# Substitutions in a nanobody against a Massilia HIRAN domain-containing protein

The surface covered by the nanobody, on a HIRAN domain-containing protein from Massilia, was made up of loops and short stretches of helix and strand, with a mix of aromatic, polar and charged side chains. All structures and binding outcomes here were computed, and none was measured.

Target sequence: MRDEVPKISGPGYYRINVAGESFYRDSLIRICGPRREDGVNIETYAELVLQDDNPYDKFAVQVWIDGHQVGHLPRESARAFRRIVRYGQLSQHERFKCAAVIRGGWDRGAGDHGDYGVRLDLPQDDD

Starting nanobody (VHH, 122 residues): DVQLVESGGGSVQAGGSLRLSCAASGRTLSDYIMAWFRQAPGKEREFVVAIFWEFGLTSYADSVKGRFTISVDNAKDTVYLQMNSLKPEDTAVYYCAARRSDFSSSGDYVYWGLGTQVTVSS

The predicted pose of the binder on its target:
């Protein structure tokens, strides 16, 4: 019987950017390893966690990979996601799973480096 | 476009305190990361501290942890940097900067103030 965490699927384009990855660099290095000359392109899964008690934004949605927080959904994406949850009658769940890709994390020397970025495959809303 | 204007710089003796302000205008900043950078004469610009406006997340350079505190005032669209226990090594021009919080920004800060001078005497 148990679907422990519902999976939410988008159209396969990984269109939703995660926000604030630069505040979670240590987590992303643990997940991906050290930066590389050409960066990474890692397909994985993310867990979305509704954070109703966030002191700064009651509608916050955290993004977790491999048991580490890697960021949040951007403000508008979090609100859209919460509408999908409510419209889809999934409000009993606090956690959700979706496909993710981790990109970036390059280091080419001479100050040419970039952070890891996470993109998610979630439905577009505002239909 | 976002416009950033710093204020609050000046001269102080070692051990003293200063509070910098960065007034932001032009857009709602909820999806922005705000930061302070500094540049001493003859040195490269270095990161000091950042705050994710929407969530209040902060990240400090090791050299300033425990001495500097960043905050935001949403009602005034202003970022503050409280600098305590100042050292001569903190002498620099301090720049307020902003970027969007998502990966597509490439991590580069795209909006910059003109800077405010902080001078700490021994």

Numbering runs sequentially along each chain and follows no antibody scheme. At the start, the binder's CDR1 and CDR2 met target Phe23, CDR2 also reached target Asp57, His72 and Arg75, and CDR3 lay near target Gly20, Ser22 and Tyr116. Each trial made one substitution in the best design so far, called the parent.

Trial 1. With Ile33→Ser in CDR1, the binder was expected to bind far less tightly. Ile33 had rested against the ring of target Phe23, and the serine variant could not be placed on the target with confidence. A small polar side chain probably left that ring poorly covered. The starting design remained the parent.

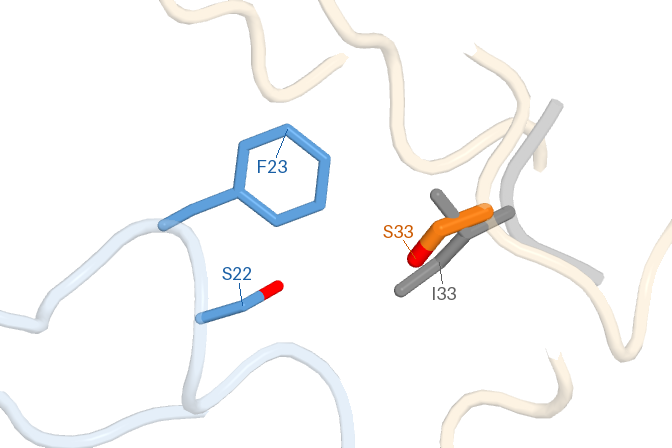
Ile33→Ser beside target Ser22 and Phe23, with the old side chain in gray, the new one in orange and target residues in blue. The close-ups each come from a single predicted structure, whose polar contacts are dashed; the text follows the consensus of the predictions, so the two can differ.

Trial 2. Glu54→Asp in CDR2 improved predicted binding. Glu54 had formed a salt bridge with target Arg75 but also pressed against target Asp57, a like charge. The shorter aspartate still lay against Arg75, without the salt bridge, and stayed clear of Asp57, as did binder Phe55. Relief from repulsion may have outweighed the lost ion pair. Asp54 was carried forward.

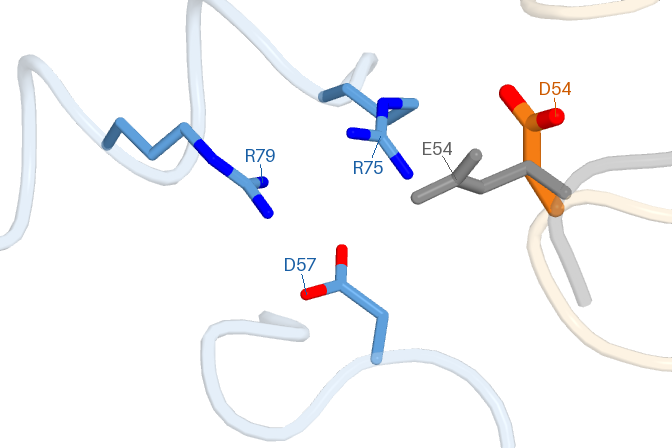
Glu54→Asp with target Asp57, Arg75 and Arg79.

Trial 3. In the model, Asp31→Leu in CDR1 weakened the interface. Asp31 had only grazed target Arg75, whereas leucine settled against target Pro74. Binder Phe55 regained target Asp57, and binder Arg99 came near the like charge of target Arg25. That repulsion, or the loss of an acid near Arg75, may have cost more than the new nonpolar contact offered.

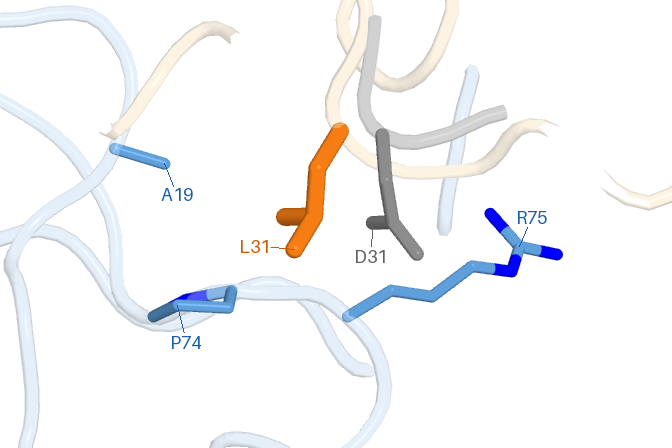
Asp31→Leu with target Ala19, Pro74 and Arg75.

Trial 4. The effect of Arg99→Leu in CDR3 was a large drop in predicted binding. Arg99 had made only marginal contact with target Ser22 and Asp115, yet the variant found no reliable pose. Leucine has neither the reach nor the charge to engage that polar pair, which may have mattered.

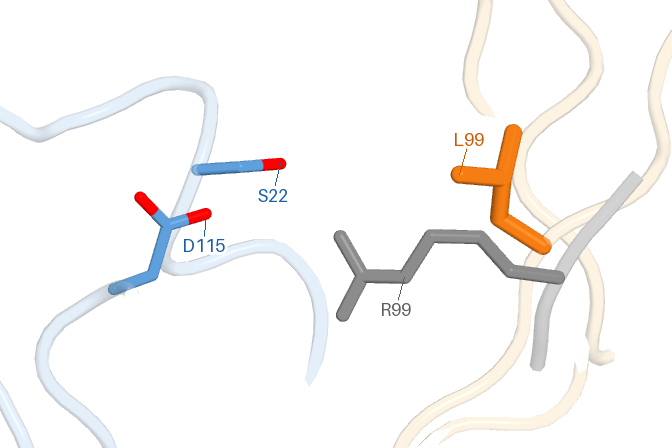
Arg99→Leu near target Ser22 and Asp115, with the variant overlaid on the parent's pose.

Trial 5. Set against the parent, the Leu57→Tyr variant in CDR2 was predicted to bind far more weakly. Leu57 had sat against target Phe23 and Tyr24, and with tyrosine the binder's placement became uncertain. An aromatic ring might seem a natural partner for those residues, but it was probably too bulky for the space.

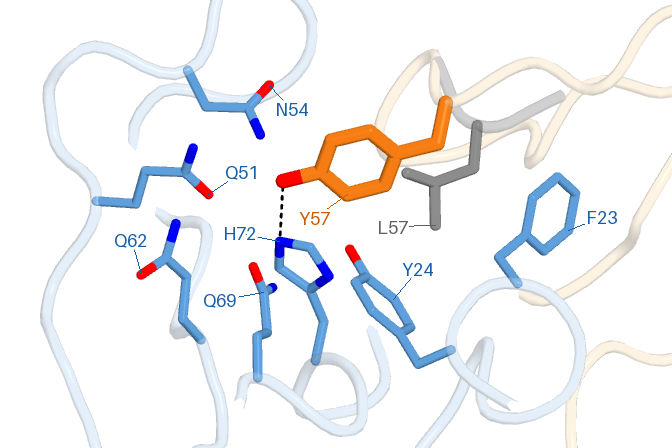
Leu57→Tyr with nearby target residues including Phe23, Tyr24 and His72.

Trial 6. With Ile33→Met, binding was expected to be much weaker. The contact between Ile33 and target Phe23 gave way to a complex that could not be modelled with confidence. Methionine is hydrophobic but flexible and unbranched, so the position appeared to need a particular shape as well as nonpolar character.

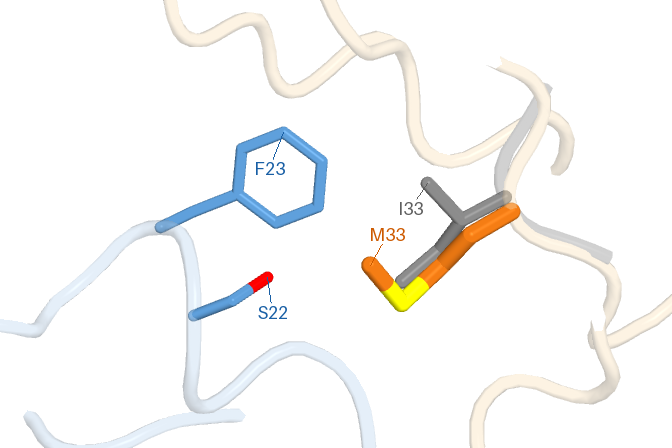
Ile33→Met with target Ser22 and Phe23.

Trial 7. Gly56→Ile in CDR2 severely impaired predicted binding. Gly56 had just brushed target Tyr56, and the variant had no dependable pose. Glycine allows close approach and backbone angles that branched residues tolerate poorly, so isoleucine may have crowded the tyrosine or distorted the loop.

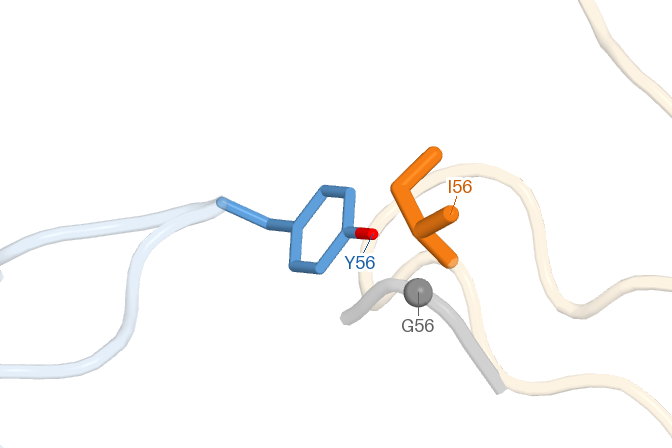
Gly56→Ile near target Tyr56, with the variant overlaid on the parent's pose.

Trial 8. The model indicated that Ser59→Tyr in CDR2 greatly weakened the interface. Ser59 had been one of the binder residues surrounding target Phe23, and no convincing complex emerged with tyrosine. The large ring probably took up room that Phe23 needed.

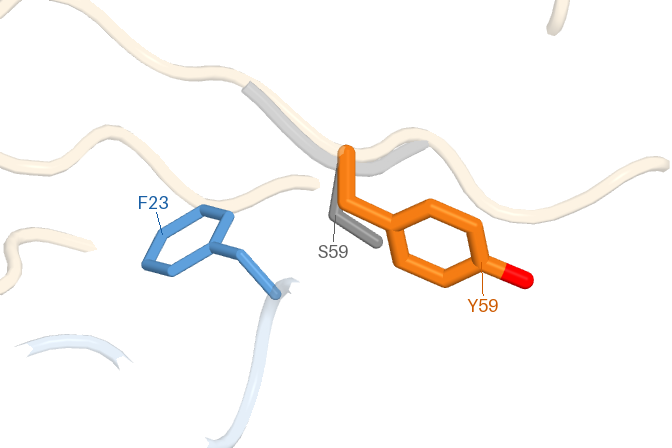
Ser59→Tyr near target Phe23, with the variant overlaid on the parent's pose.

Trial 9. Gly107→Leu in CDR3 reduced predicted engagement of the target. Gly107 had lightly touched target Asp115, while leucine made no lasting contact. Binder Asp54, in another loop, also lost target Arg75. The added side chain may have shifted how the binder sat while contributing nothing itself.

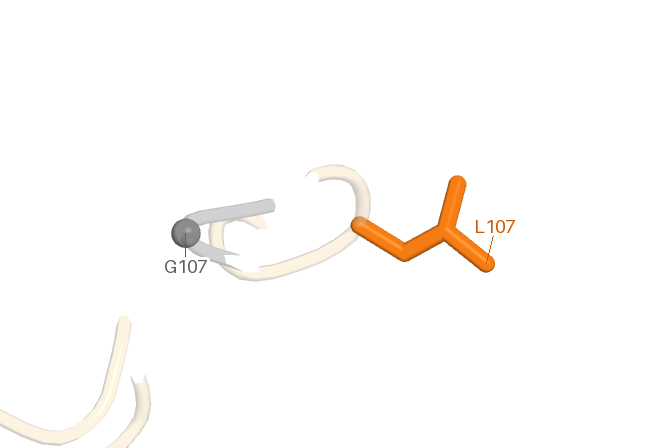
Gly107→Leu, with the parent overlaid on the variant's pose and no target residue close enough to be drawn.

Trial 10. Compared with the parent, the Arg99→Ser variant was predicted to bind more weakly. Arginine's light contacts with target Ser22 and Asp115 disappeared, and binder Asp54 parted from target Arg75. Since both a nonpolar and a small polar replacement had fallen short, arginine's length or charge seemed to matter.

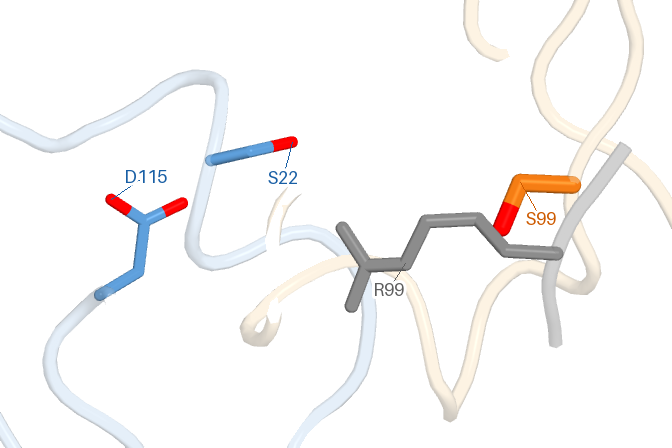
Arg99→Ser with target Ser22 and Asp115.

Trial 11. With Asp31→Tyr, the binder was expected to bind less tightly. Where aspartate had hardly reached target Arg75, tyrosine lay against it and hydrogen-bonded to target Glu76. Binder Phe55 also regained target Asp57. These added contacts did not explain the loss, although tyrosine, like leucine, removed a negative charge near Arg75. Asp31 stayed.

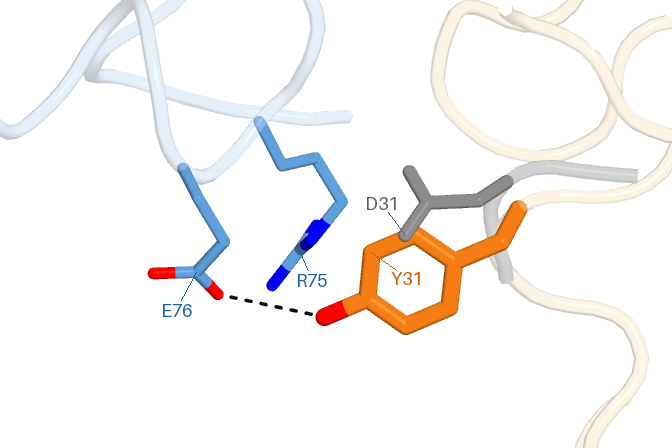
Asp31→Tyr with target Arg75 and Glu76.

Trial 12. Predicted binding of the Leu57→Phe variant was badly impaired. Leucine's fit against target Phe23 and Tyr24 was again replaced by an uncertain pose. Phenylalanine lacks tyrosine's hydroxyl, so the ring itself was the likelier obstacle in both variants.

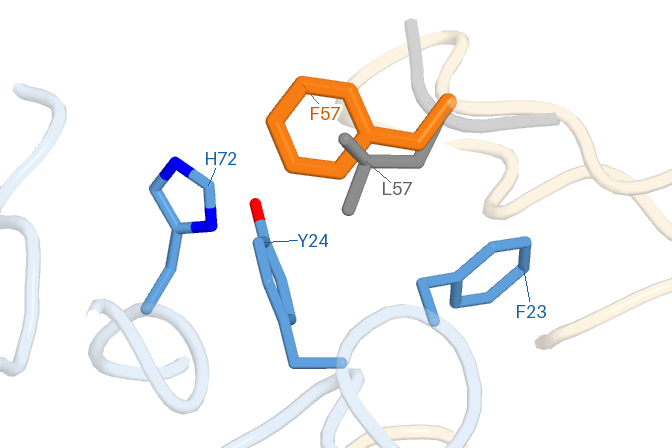
Leu57→Phe near target Phe23, Tyr24 and His72, with the variant overlaid on the parent's pose.

Trial 13. Ile33→Val weakened the modelled interface. Valine kept the contact with target Phe23, while binder Phe55 picked up target Asp57 and binder Phe103 picked up target Tyr116 and Gly117. The loss was milder than with serine or methionine. This suggested that branching at the β-carbon preserved the pose, and that isoleucine's extra carbon filled the space better.

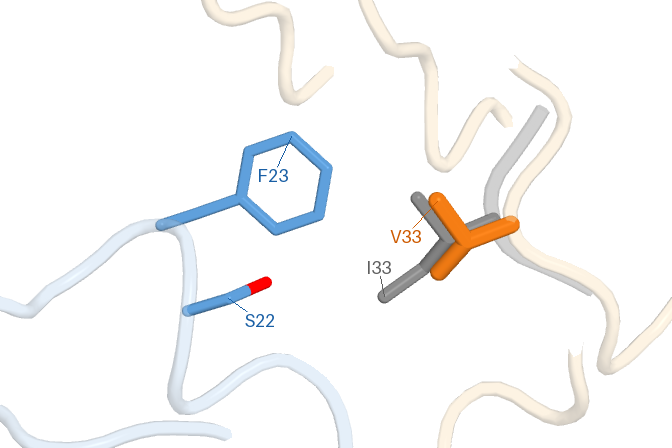
Ile33→Val with target Ser22 and Phe23.

Trial 14. The effect of Gly56→Val was a steep fall in predicted binding. Glycine had skimmed target Tyr56, and valine, like isoleucine, left the binder without a trustworthy placement. Even the smaller branched side chain seemed too much for this point in CDR2.

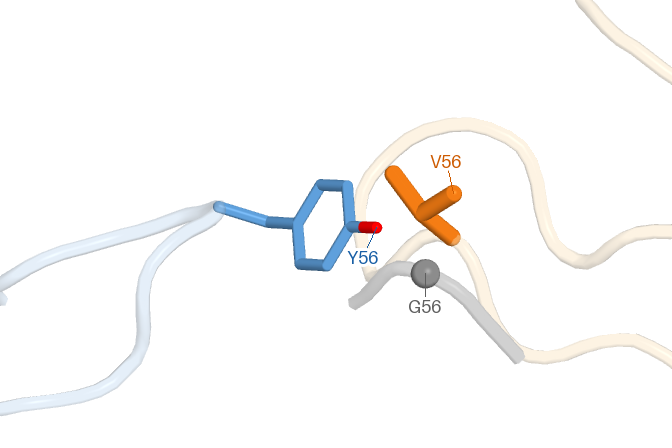
Gly56→Val near target Tyr56, with the variant overlaid on the parent's pose.

Trial 15. Relative to the parent, the Leu57→Thr variant was predicted to bind more tightly. Threonine kept target Phe23 and gave up target Tyr24. Nearby, binder Phe55 gained a backbone hydrogen bond to target Asn54 and came to rest against target Asp57 and Arg75. A smaller residue may have let CDR2 settle closer, in keeping with the poor showing of aromatic rings here. Thr57 joined Asp54 in the parent.

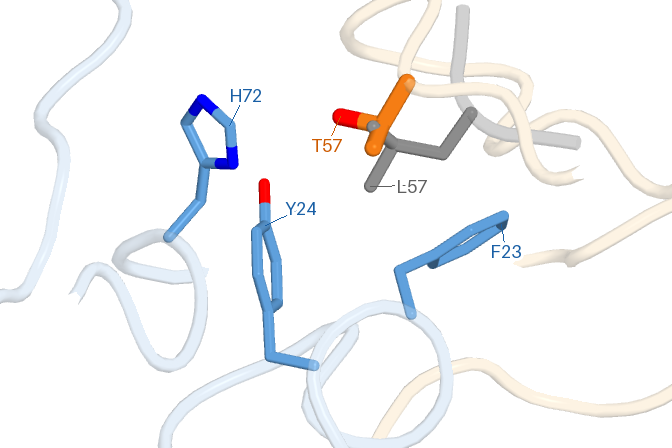
Leu57→Thr with target Phe23, Tyr24 and His72.

Trial 16. With Asp102→Glu in CDR3, tighter binding was expected. Both acids made only glancing contact with target Asn17, Val18 and Ala19, and glutamate no longer touched target Glu21. Binder Ser105 gained a backbone-to-backbone hydrogen bond with target Asp115, while binder Arg99 lost a salt bridge that it had made to Asp115 in this parent. The benefit may have come from reseating CDR3 or from moving an acid away from Glu21. Glu102 was carried forward.

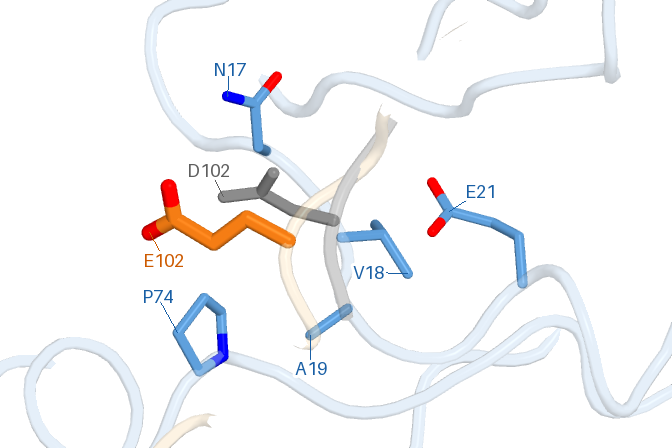
Asp102→Glu with target Asn17, Val18, Ala19, Glu21 and Pro74.

Trial 17. Arg99→Ser, made in the new parent, sharply impaired predicted binding. Arg99 now lay near target Arg25, a like charge, so its own contacts did not explain its value. Serine made no persistent contact, binder Phe103 lost target Asp115 and Tyr116, and binder Ser105 lost target Trp106. Arginine may therefore have supported the shape of CDR3, which would also fit the earlier losses at this position.

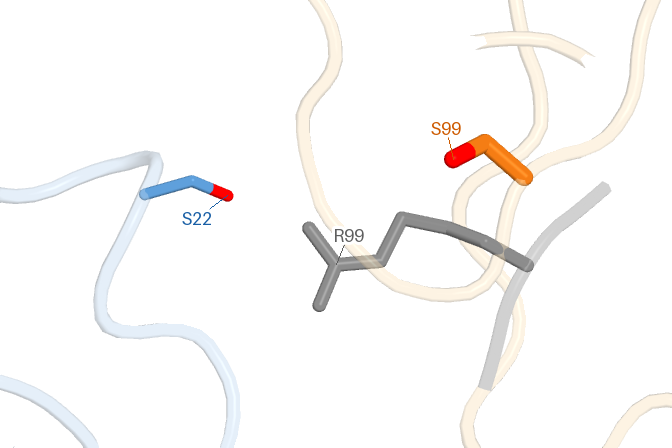
Arg99→Ser with target Ser22.

Trial 18. In the model, Thr57→Glu weakened the interface. Threonine had rested on target Phe23, whereas glutamate also reached target Tyr24 and His72 and hydrogen-bonded to Tyr24. The cost of partly burying a longer, charged side chain among these rings may have exceeded the gain. Thr57 stayed.

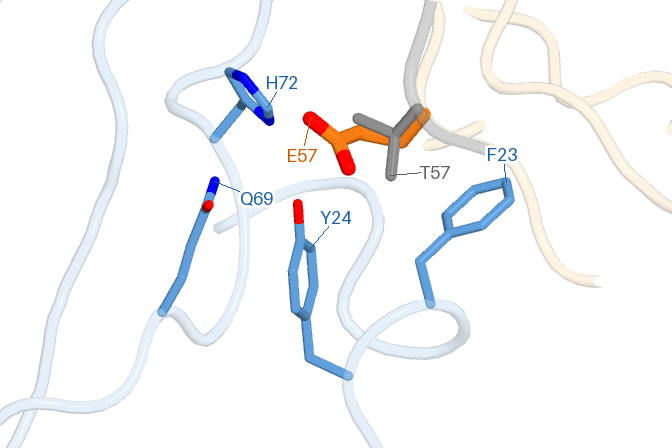
Thr57→Glu with target Phe23, Tyr24, Gln69 and His72.

The best design was that of trial 16, carrying Glu54→Asp, Leu57→Thr and Asp102→Glu. It was predicted to bind far better than the starting nanobody, and its interface was modelled with confidence.

Final nanobody: DVQLVESGGGSVQAGGSLRLSCAASGRTLSDYIMAWFRQAPGKEREFVVAIFWDFGTTSYADSVKGRFTISVDNAKDTVYLQMNSLKPEDTAVYYCAARRSEFSSSGDYVYWGLGTQVTVSS

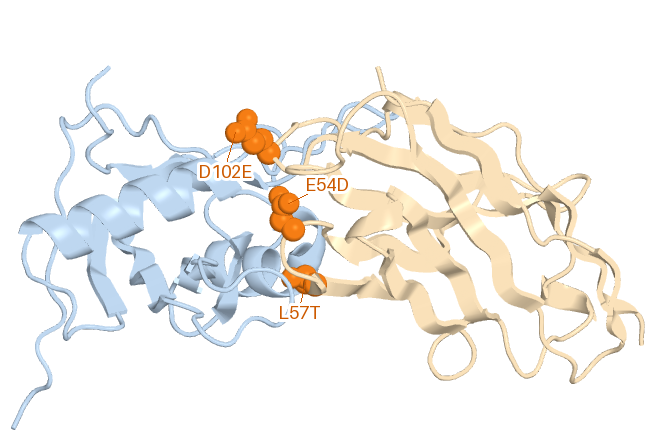
The whole final complex, with the target in pale blue, the binder in pale orange and the side chains that differ from the start as orange spheres.

The predictions favored a close-fitting pocket around target Phe23, formed by binder Ile33, Ala50, Phe52, Thr57 and Ser59. Position 33 did best with a branched hydrophobic side chain of isoleucine's size, position 57 with compact threonine, and position 59 with serine rather than tyrosine. In the rest of CDR2, they favored a short acid at 54, touching target Arg75 but clear of target Asp57, and glycine at 56. Binder Phe55, which was never varied, spanned target Asn54, Asp57, Ala60, His72 and Arg75, while framework Val72 met target Tyr56.

In CDR3, the preferred residues were arginine at 99, glutamate at 102 and glycine at 107. Backbone hydrogen bonds joined binder Ser101 to target Gly20 and binder Ser105 to target Asp115, and binder Phe103 covered target Asp115 through Gly117. The predictions argued against aromatic rings at binder positions 57 and 59, glutamate at 57, branched side chains at 56, and trading away Asp31 or Arg99 because their contacts looked minor. On this surface, they rewarded small adjustments of fit over larger side chains that added contacts.